# Side-chain chemistry at a nanobody interface with Dmd

This site on Dmd poses a problem of mixed chemistry. Aromatic and aliphatic side chains on its strands lie beside a helix bearing polar and acidic groups, so a binder must cover nonpolar surface without stranding hydrogen-bonding groups away from water. The binder examined here is a 116-residue nanobody (VHH). All structures and outcomes are computed predictions, unverified by measurement.

Target sequence: MKTKKEIKEQRKELKDSATSVSLVKKGDKRIASPSRICSLCGQQLSGMNYTKGKALSKVNHFHLQYSKYIYFDICADINNCYKNLRKRGEMD

Starting nanobody: EVQLVESGGGLVQPGRSLTLSCAASGFTFSTNVAGWYRQAPGKQRELVAAIIRSVTKYADSVKGRFTISRDNAKNSIYLQMNSLRPEDTALYYCAAFNFGTEELYWGQGTQVTVSS

Predicted complex (target, then binder):
Amino acid sequence: MKTKKEIKEQRKELKDSATSVSLVKKGDKRIASPSRICSLCGQQLSGMNYTKGKALSKVNHFHLQYSKYIYFDICADINNCYKNLRKRGEMD
Amino acid sequence: EVQLVESGGGLVQPGRSLTLSCAASGFTFSTNVAGWYRQAPGKQRELVAAIIRSVTKYADSVKGRFTISRDNAKNSIYLQMNSLRPEDTALYYCAAFNFGTEELYWGQGTQVTVSS
């Protein structure tokens, strides 16, 4: 069972260790993948735009790059993580 | 000098399990990011799983079947592979990225073959 303190610490660790951190706003069409998912809560962060099959950001999120081959994504709004984790039964 | 040594590969029947291990020297997993990649013949190398601290990430094709973990005392990462399928047949590589030097290291790979 996860705590708010744990989630805050995990988010800080991920952001602090990233080589680059980008805020991706909902509606951004300049992302490479329609399958981004929050690493902490499982929230779907991107999807396919109905126009031309291009990827589209569905939720404000941080894109955390560590190397050319390694990246993680997390919700921009930590409260979204809390809500999703409660729905999954992973947080009280 | 950084060395990553994979082990645990082999030939198994579909539905069986294997555990891959990667031991590091000259590199510390607990303070960096690491993962497992695989490459099947004629295909590009793809991410299987990655870990940084306590946060993990998986390719869609292995979610629910594979688990990455880290043992800091042994300075090793593992890939538990359950419910193996022929499509999982590949050379599996340990990868590690040092935050300080921004260098990416690869192991030599360990072969996993799933065949009936």

Numbering is sequential along each chain and follows no antibody scheme. Dmd residues are labelled "target", and all others belong to the nanobody. Each round is compared with the baseline, the best design so far, and its mutations are carried forward only if it becomes the new baseline.

## 1. I51F+V55N

The binder with I51F+V55N should bind far less avidly than the starting baseline. In CDR2, I51 only grazes target F72, while V55 nestles among target Q10, L14, L40 and F72. The variant cannot be reliably placed, perhaps because an amide suits this largely nonpolar pocket poorly or the new ring distorts the loop.

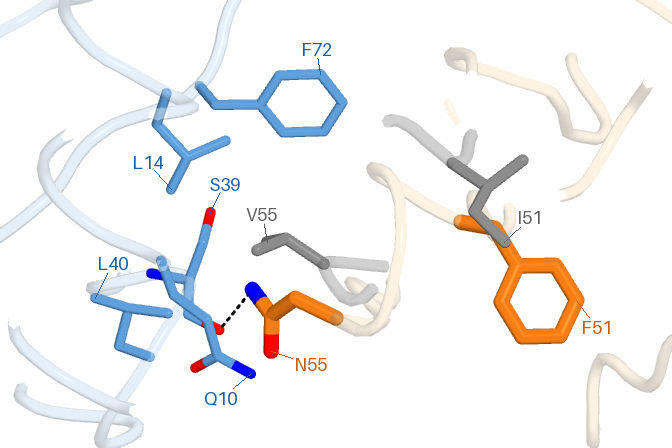
I51F+V55N near target Q10, L14, L40 and F72, with old side chains gray, new ones orange and target residues blue. Throughout, dashed lines are the polar contacts of just the one model drawn; the text follows the consensus of the predictions, so the two can differ.

## 2. I52L+F97N

The I52L+F97N variant shows improved predicted binding and becomes the baseline. In CDR2, L52 keeps isoleucine's contacts with target L14, Y66 and F72 and also reaches target S17. In CDR3, N97 exchanges packing against target Y66 and S67 for a hydrogen bond to the former's backbone. Leucine's shape may fit better, but either mutation could be responsible.

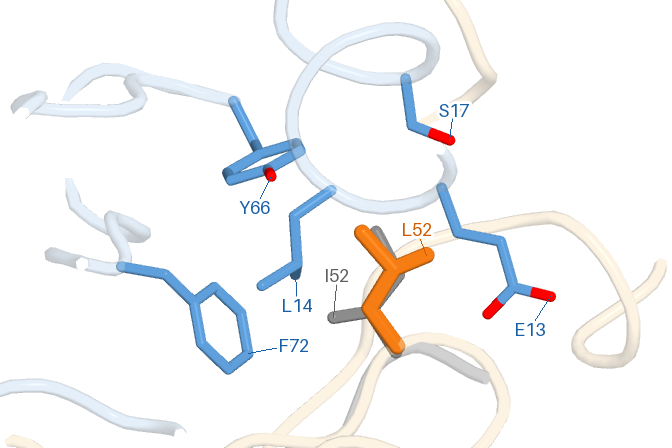
I52L among target L14, S17, Y66 and F72.

## 3. K57Y+E102Q

Under K57Y+E102Q, modelled binding is far worse. K57 in CDR2 donates a hydrogen bond to the backbone of target Y71 and lies against target F72, while E102 in CDR3 meets target T19. No convincing complex emerges, possibly because a rigid ring cannot reproduce lysine's flexible reach.

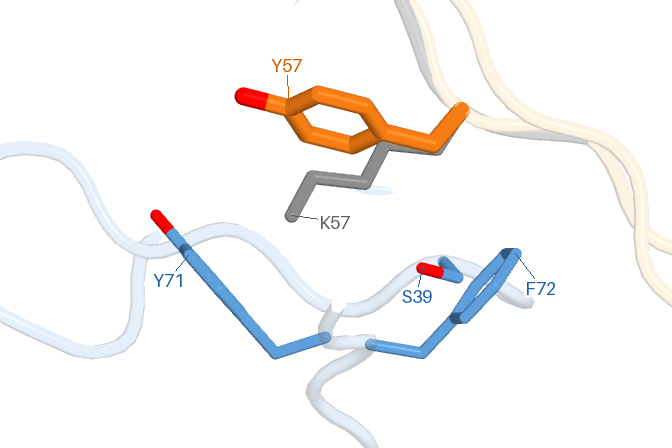
K57Y, overlaid on the earlier design's pose, beside target S39, Y71 and F72.

## 4. S54I+K57R

S54I+K57R is predicted to make the nanobody a looser binder than the baseline. Within CDR2, R57 preserves the backbone bond to target Y71, but I54 replaces serine's hydrogen bond to target Q10 with simple packing. V55 loses target Q10 and L40, and a new salt bridge from R53 to target E13 apparently fails to compensate.

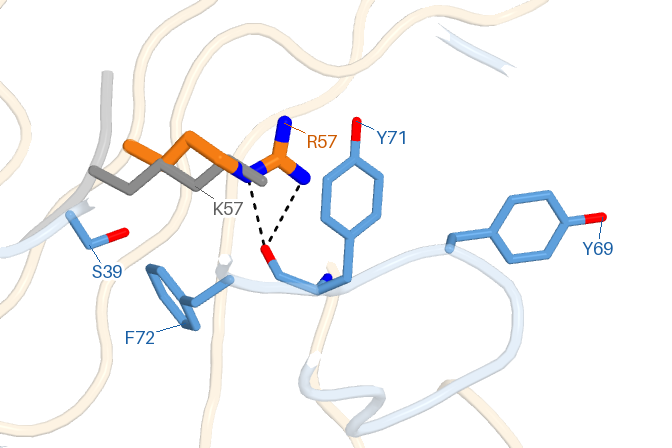
K57R beside target Y69, Y71 and F72.

## 5. A50T+S54I

The binder with A50T+S54I should bind far less avidly than the baseline. A50 in CDR2 rests its methyl group against target F72, and isoleucine again lacks the hydroxyl that bonds to target Q10. The binding mode becomes uncertain. Since the previous S54I variant stays docked, crowding by threonine is a plausible contributor.

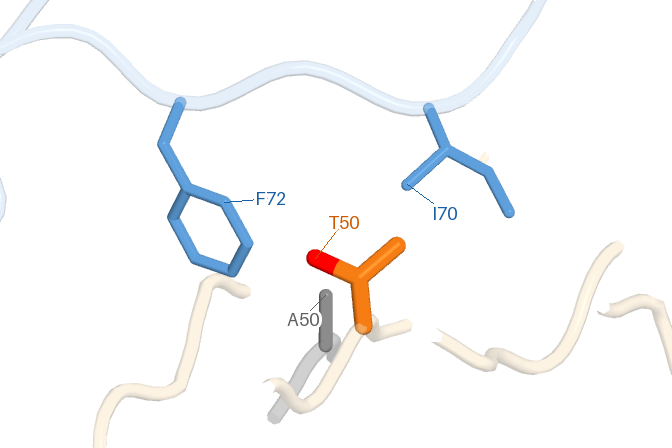
A50T beside target I70 and F72.

## 6. L52M+K57W

The L52M+K57W variant shows greatly reduced predicted binding. L52 and K57 both contact target F72 in the baseline, whereas the variant has no dependable placement. A longer methionine and a bulky indole may disturb this shared packing, along with the backbone bond to target Y71.

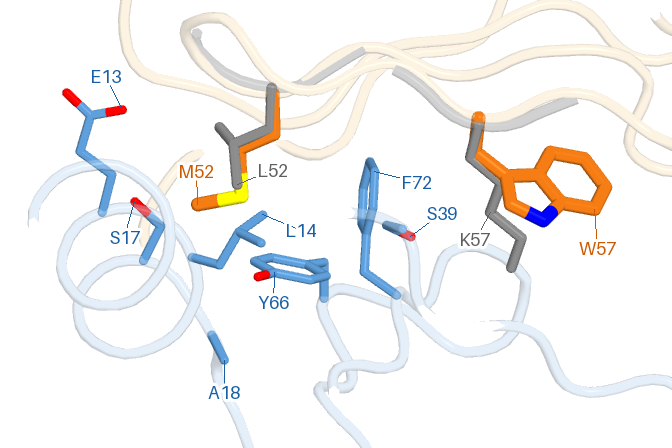
L52M+K57W, overlaid on the earlier design's pose, near target L14, Y66 and F72.

## 7. V33Y+V55I

Under V33Y+V55I, binding is expected to be far worse. V33 in CDR1 lies against target Y66 and I70, and V55 occupies the pocket by target L14 and L40. Both replacements add volume, which suggests overcrowding, although the modelled complex is too uncertain to locate a clash.

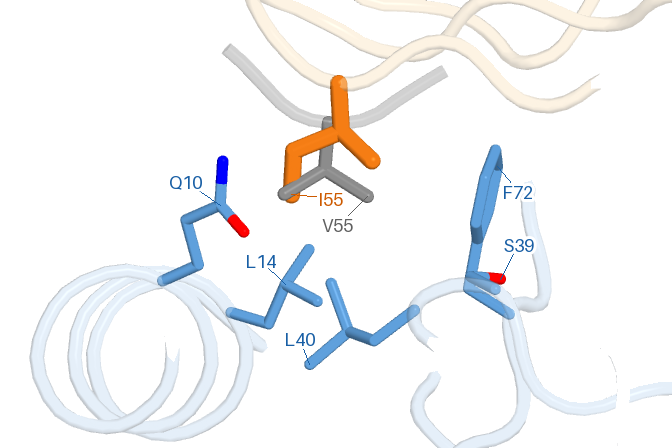
V55I among target Q10, L14, L40 and F72.

## 8. L52E+T101S

L52E+T101S is predicted to give a much looser binder. T101 in CDR3 only brushes target T19 and Y66, whereas L52 sits among target L14, Y66 and F72. The cost of burying a carboxylate there is the likelier explanation, but no trustworthy bound structure is available to support it.

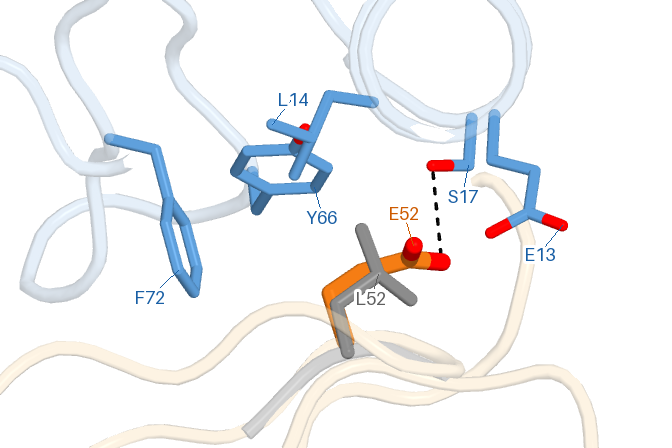
L52E near target E13, L14, Y66 and F72.

## 9. R53L+S54D

The binder with R53L+S54D should bind less avidly than the baseline. In CDR2, L53 still contacts target E13, as arginine does, but D54 loses the hydrogen bond to target Q10. Removing a positive charge and adding a negative one may also be unfavorable beside the target's glutamate.

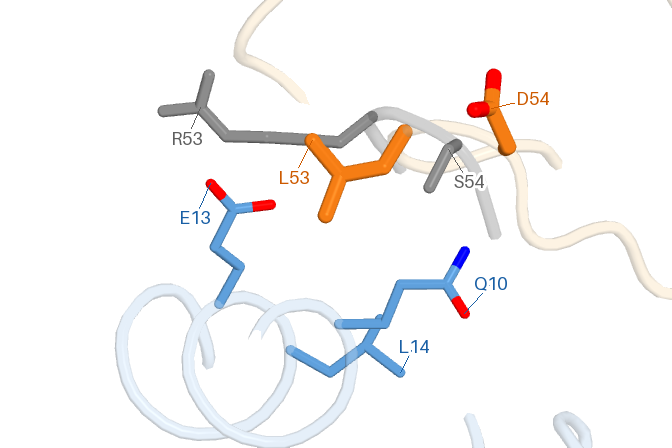
R53L+S54D beside target Q10, E13 and L14.

## 10. K57Q+G100D

The K57Q+G100D variant shows reduced binding in the model. Q57 retains lysine's contacts with target Y71 and F72, and position 100 in CDR3 makes no lasting contact before or after. Elsewhere, L52 loses target S17 and E102 loses target T19, while F99 gains target Y66. The contacts offer no clear explanation.

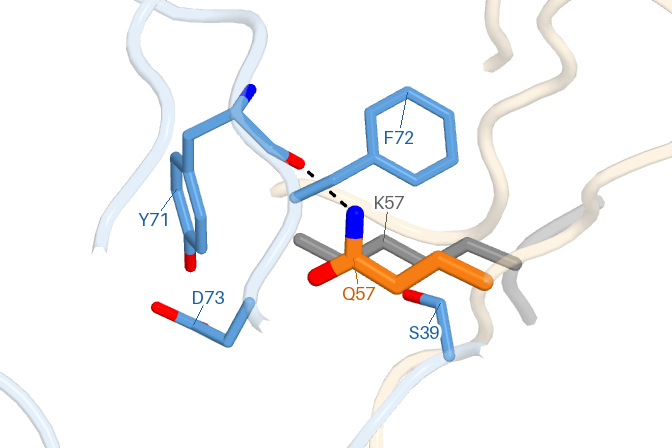
K57Q beside target Y71, F72 and D73.

## 11. L52I+T56I

Under L52I+T56I, predicted binding is worse. Returning to isoleucine at position 52 forfeits the contact with target S17, while position 56, also in CDR2, remains marginal beside target F72. This is consistent with a preference for leucine, although T56I may carry its own cost.

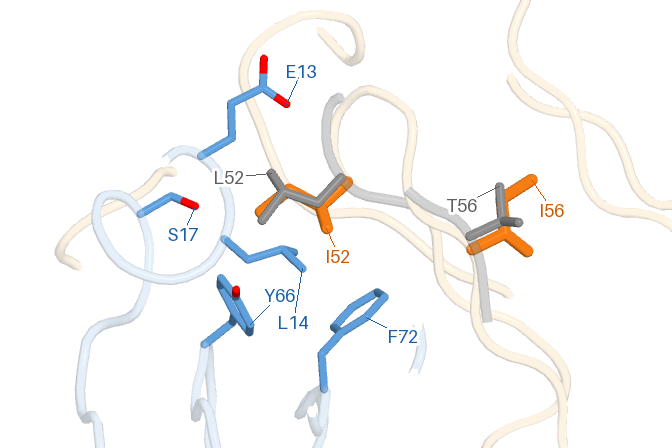
L52I+T56I with target L14, S17, Y66 and F72.

## 12. N97F+L104Q

N97F+L104Q is expected to give a tighter binder, which becomes the baseline. The restored F97 trades a backbone hydrogen bond for packing against target Y66 and S67. Also in CDR3, Q104 gives up leucine's contact with target I70 but stays against target Y69 and hydrogen-bonds to target S67. F99 regains target Y66, so aromatic packing and the new polar bond may both contribute.

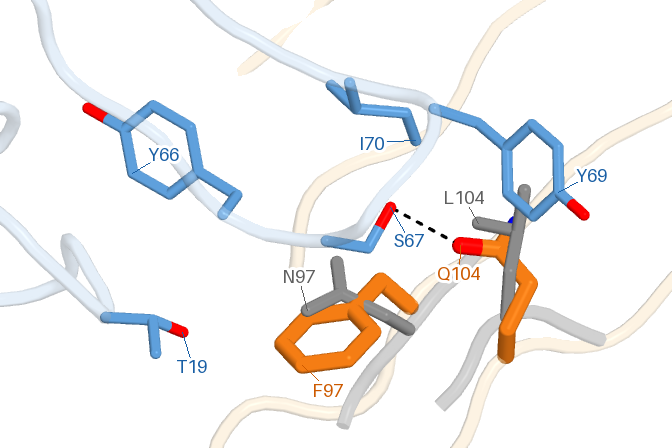
N97F+L104Q beside target Y66, S67, Y69 and I70.

## 13. R53G+E102K

The binder with R53G+E102K should bind more avidly, and it becomes the baseline. G53 surrenders arginine's packing and salt bridge with target E13, which L52 now contacts. K102 just reaches target T19, where glutamate has no persistent contact. Glycine may let CDR2 settle against the helix, though the charge reversal could also matter.

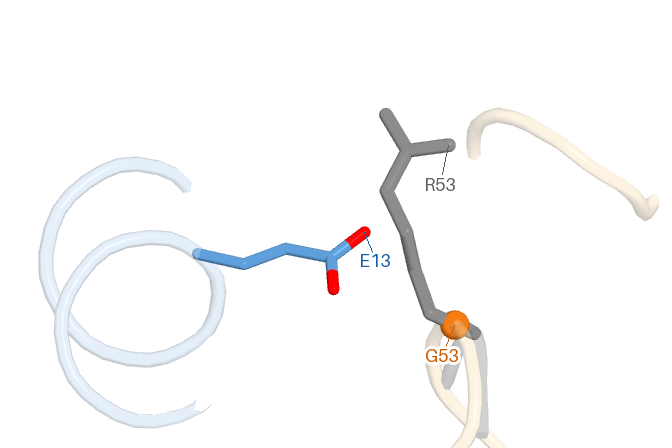
R53G beside target E13.

## 14. V33D+A50Y

The V33D+A50Y variant shows sharply reduced predicted binding. V33 now contacts target Y66, I70 and F72, and A50 also touches the last of these. No credible docking results, plausibly because a charge and a large ring replace small nonpolar groups on a hydrophobic surface.

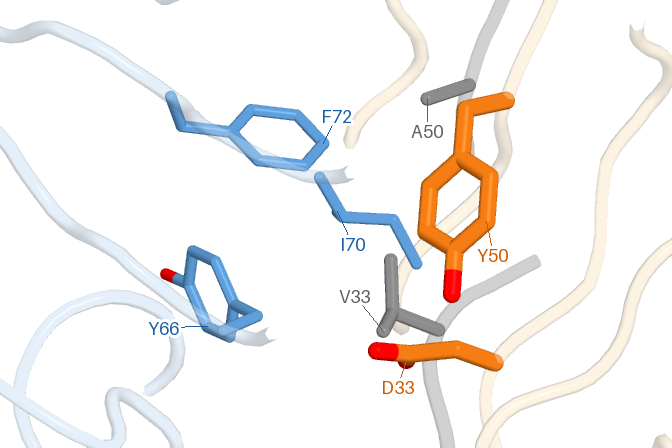
V33D+A50Y beside target Y66, I70 and F72.

## 15. S54T+F99T

Under S54T+F99T, computed binding is worse. T54 preserves the hydrogen bond to target Q10. F99 in CDR3 spans target S17 and Y66, but threonine reaches only the serine, and V33 and A50 both lose target F72. The missing ring is the more probable cause.

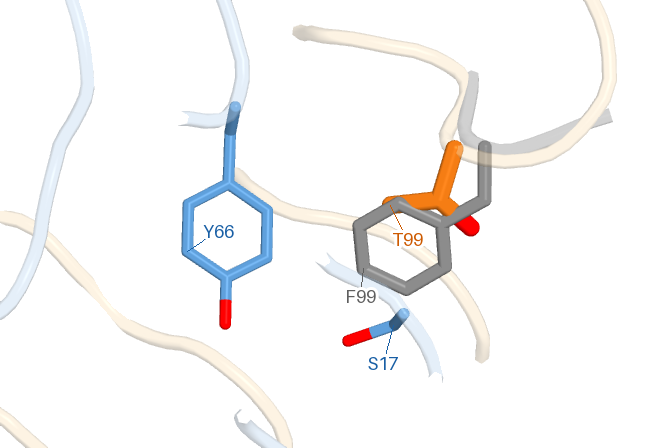
F99T beside target S17 and Y66.

## 16. I51H+F99W

I51H+F99W is predicted to make the nanobody a far looser binder. H51, like isoleucine, merely skims target F72, while W99 keeps target S17 but loses target Y66. V33 and A50 again part from target F72. The indole may fit poorly, or histidine may unsettle CDR2 from within.

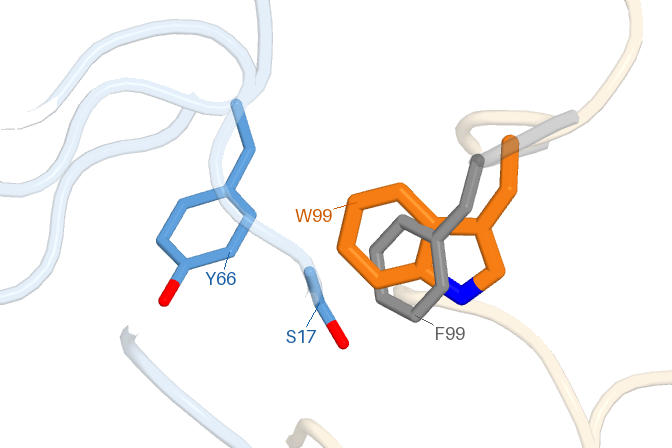
F99W beside target S17 and Y66.

## 17. G53K+F99L

The binder with G53K+F99L should bind less avidly than the baseline. L99 retains both of phenylalanine's partners. K53 engages target E13 more fully than glycine does, while L52 loses that contact and A50 loses target F72. Lysine may displace CDR2, or leucine may substitute imperfectly for an aromatic face.

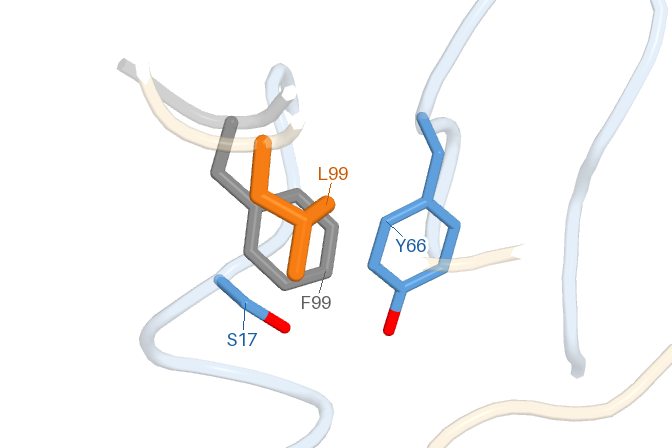
F99L beside target S17 and Y66.

## 18. F97T+F99H

The F97T+F99H variant shows greatly reduced modelled binding. T97 keeps only glancing contact with target Y66 and S67. H99 gains a hydrogen bond to the backbone of target S17 but leaves target Y66. Stripping both phenyl rings from that tyrosine probably outweighs the added bond.

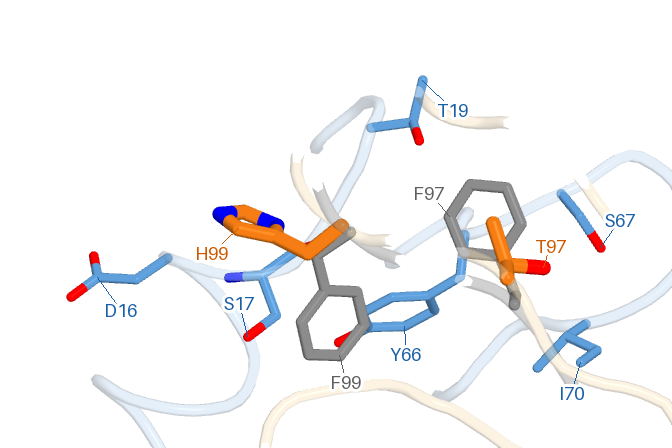
F97T+F99H near target S17, Y66, S67 and I70.

## 19. L52I+S54L

Under L52I+S54L, binding is predicted to be worse. I52 keeps target L14, Y66 and F72 but loses target E13, and L54 cannot form serine's hydrogen bond to target Q10. Both losses may weaken the hold of CDR2 on the helix.

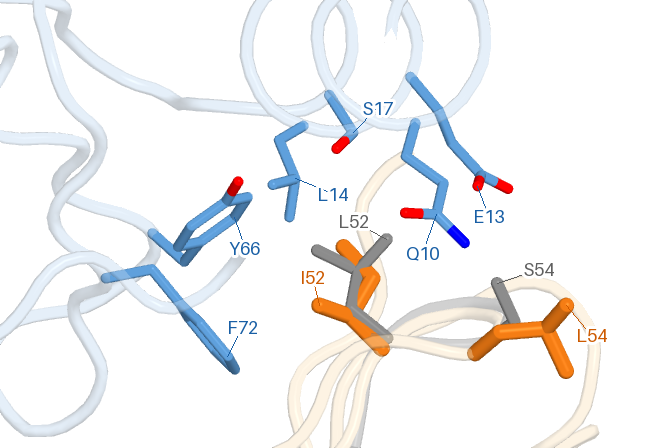
L52I+S54L near target Q10, E13, L14, Y66 and F72.

## The best design and what the predictions favor

The best design is that of round 13, which differs from the start by I52L+R53G+E102K+L104Q. It is predicted to bind far better than the start, with a confidently modelled interface.

Final nanobody: EVQLVESGGGLVQPGRSLTLSCAASGFTFSTNVAGWYRQAPGKQRELVAAILGSVTKYADSVKGRFTISRDNAKNSIYLQMNSLRPEDTALYYCAAFNFGTKEQYWGQGTQVTVSS

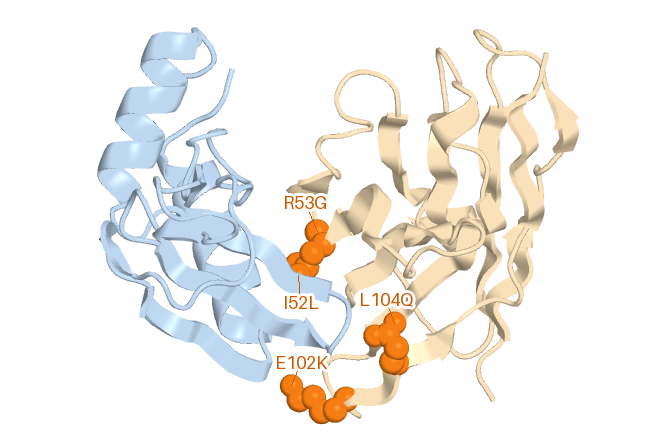
The final complex, with the target pale blue, the binder pale orange and side chains that differ from the start as orange spheres.

Because mutations come in pairs, preferences at single positions remain inferences. The predictions favor a closely fitted nonpolar core over target L14, L40, Y66, I70 and F72: compact V33, A50 and V55, leucine at position 52, and phenylalanine at position 99. F97 adds cover for target Y66, although asparagine there also appears in an improved variant.

Around this core, they favor hydrogen bonds from a small hydroxyl at position 54 to target Q10, from Q104 to target S67, and from K57 and framework Y37 to the backbones of target Y71 and Y69, respectively. Glycine at position 53, paired with K102, is preferred despite the lost salt bridge.

The changes to avoid are added bulk or polarity at positions 33, 50 and 55, negative charge at 52 or 54, large rings at 51 or 57, nonpolar replacements for S54, and loss of the phenyl ring at 99.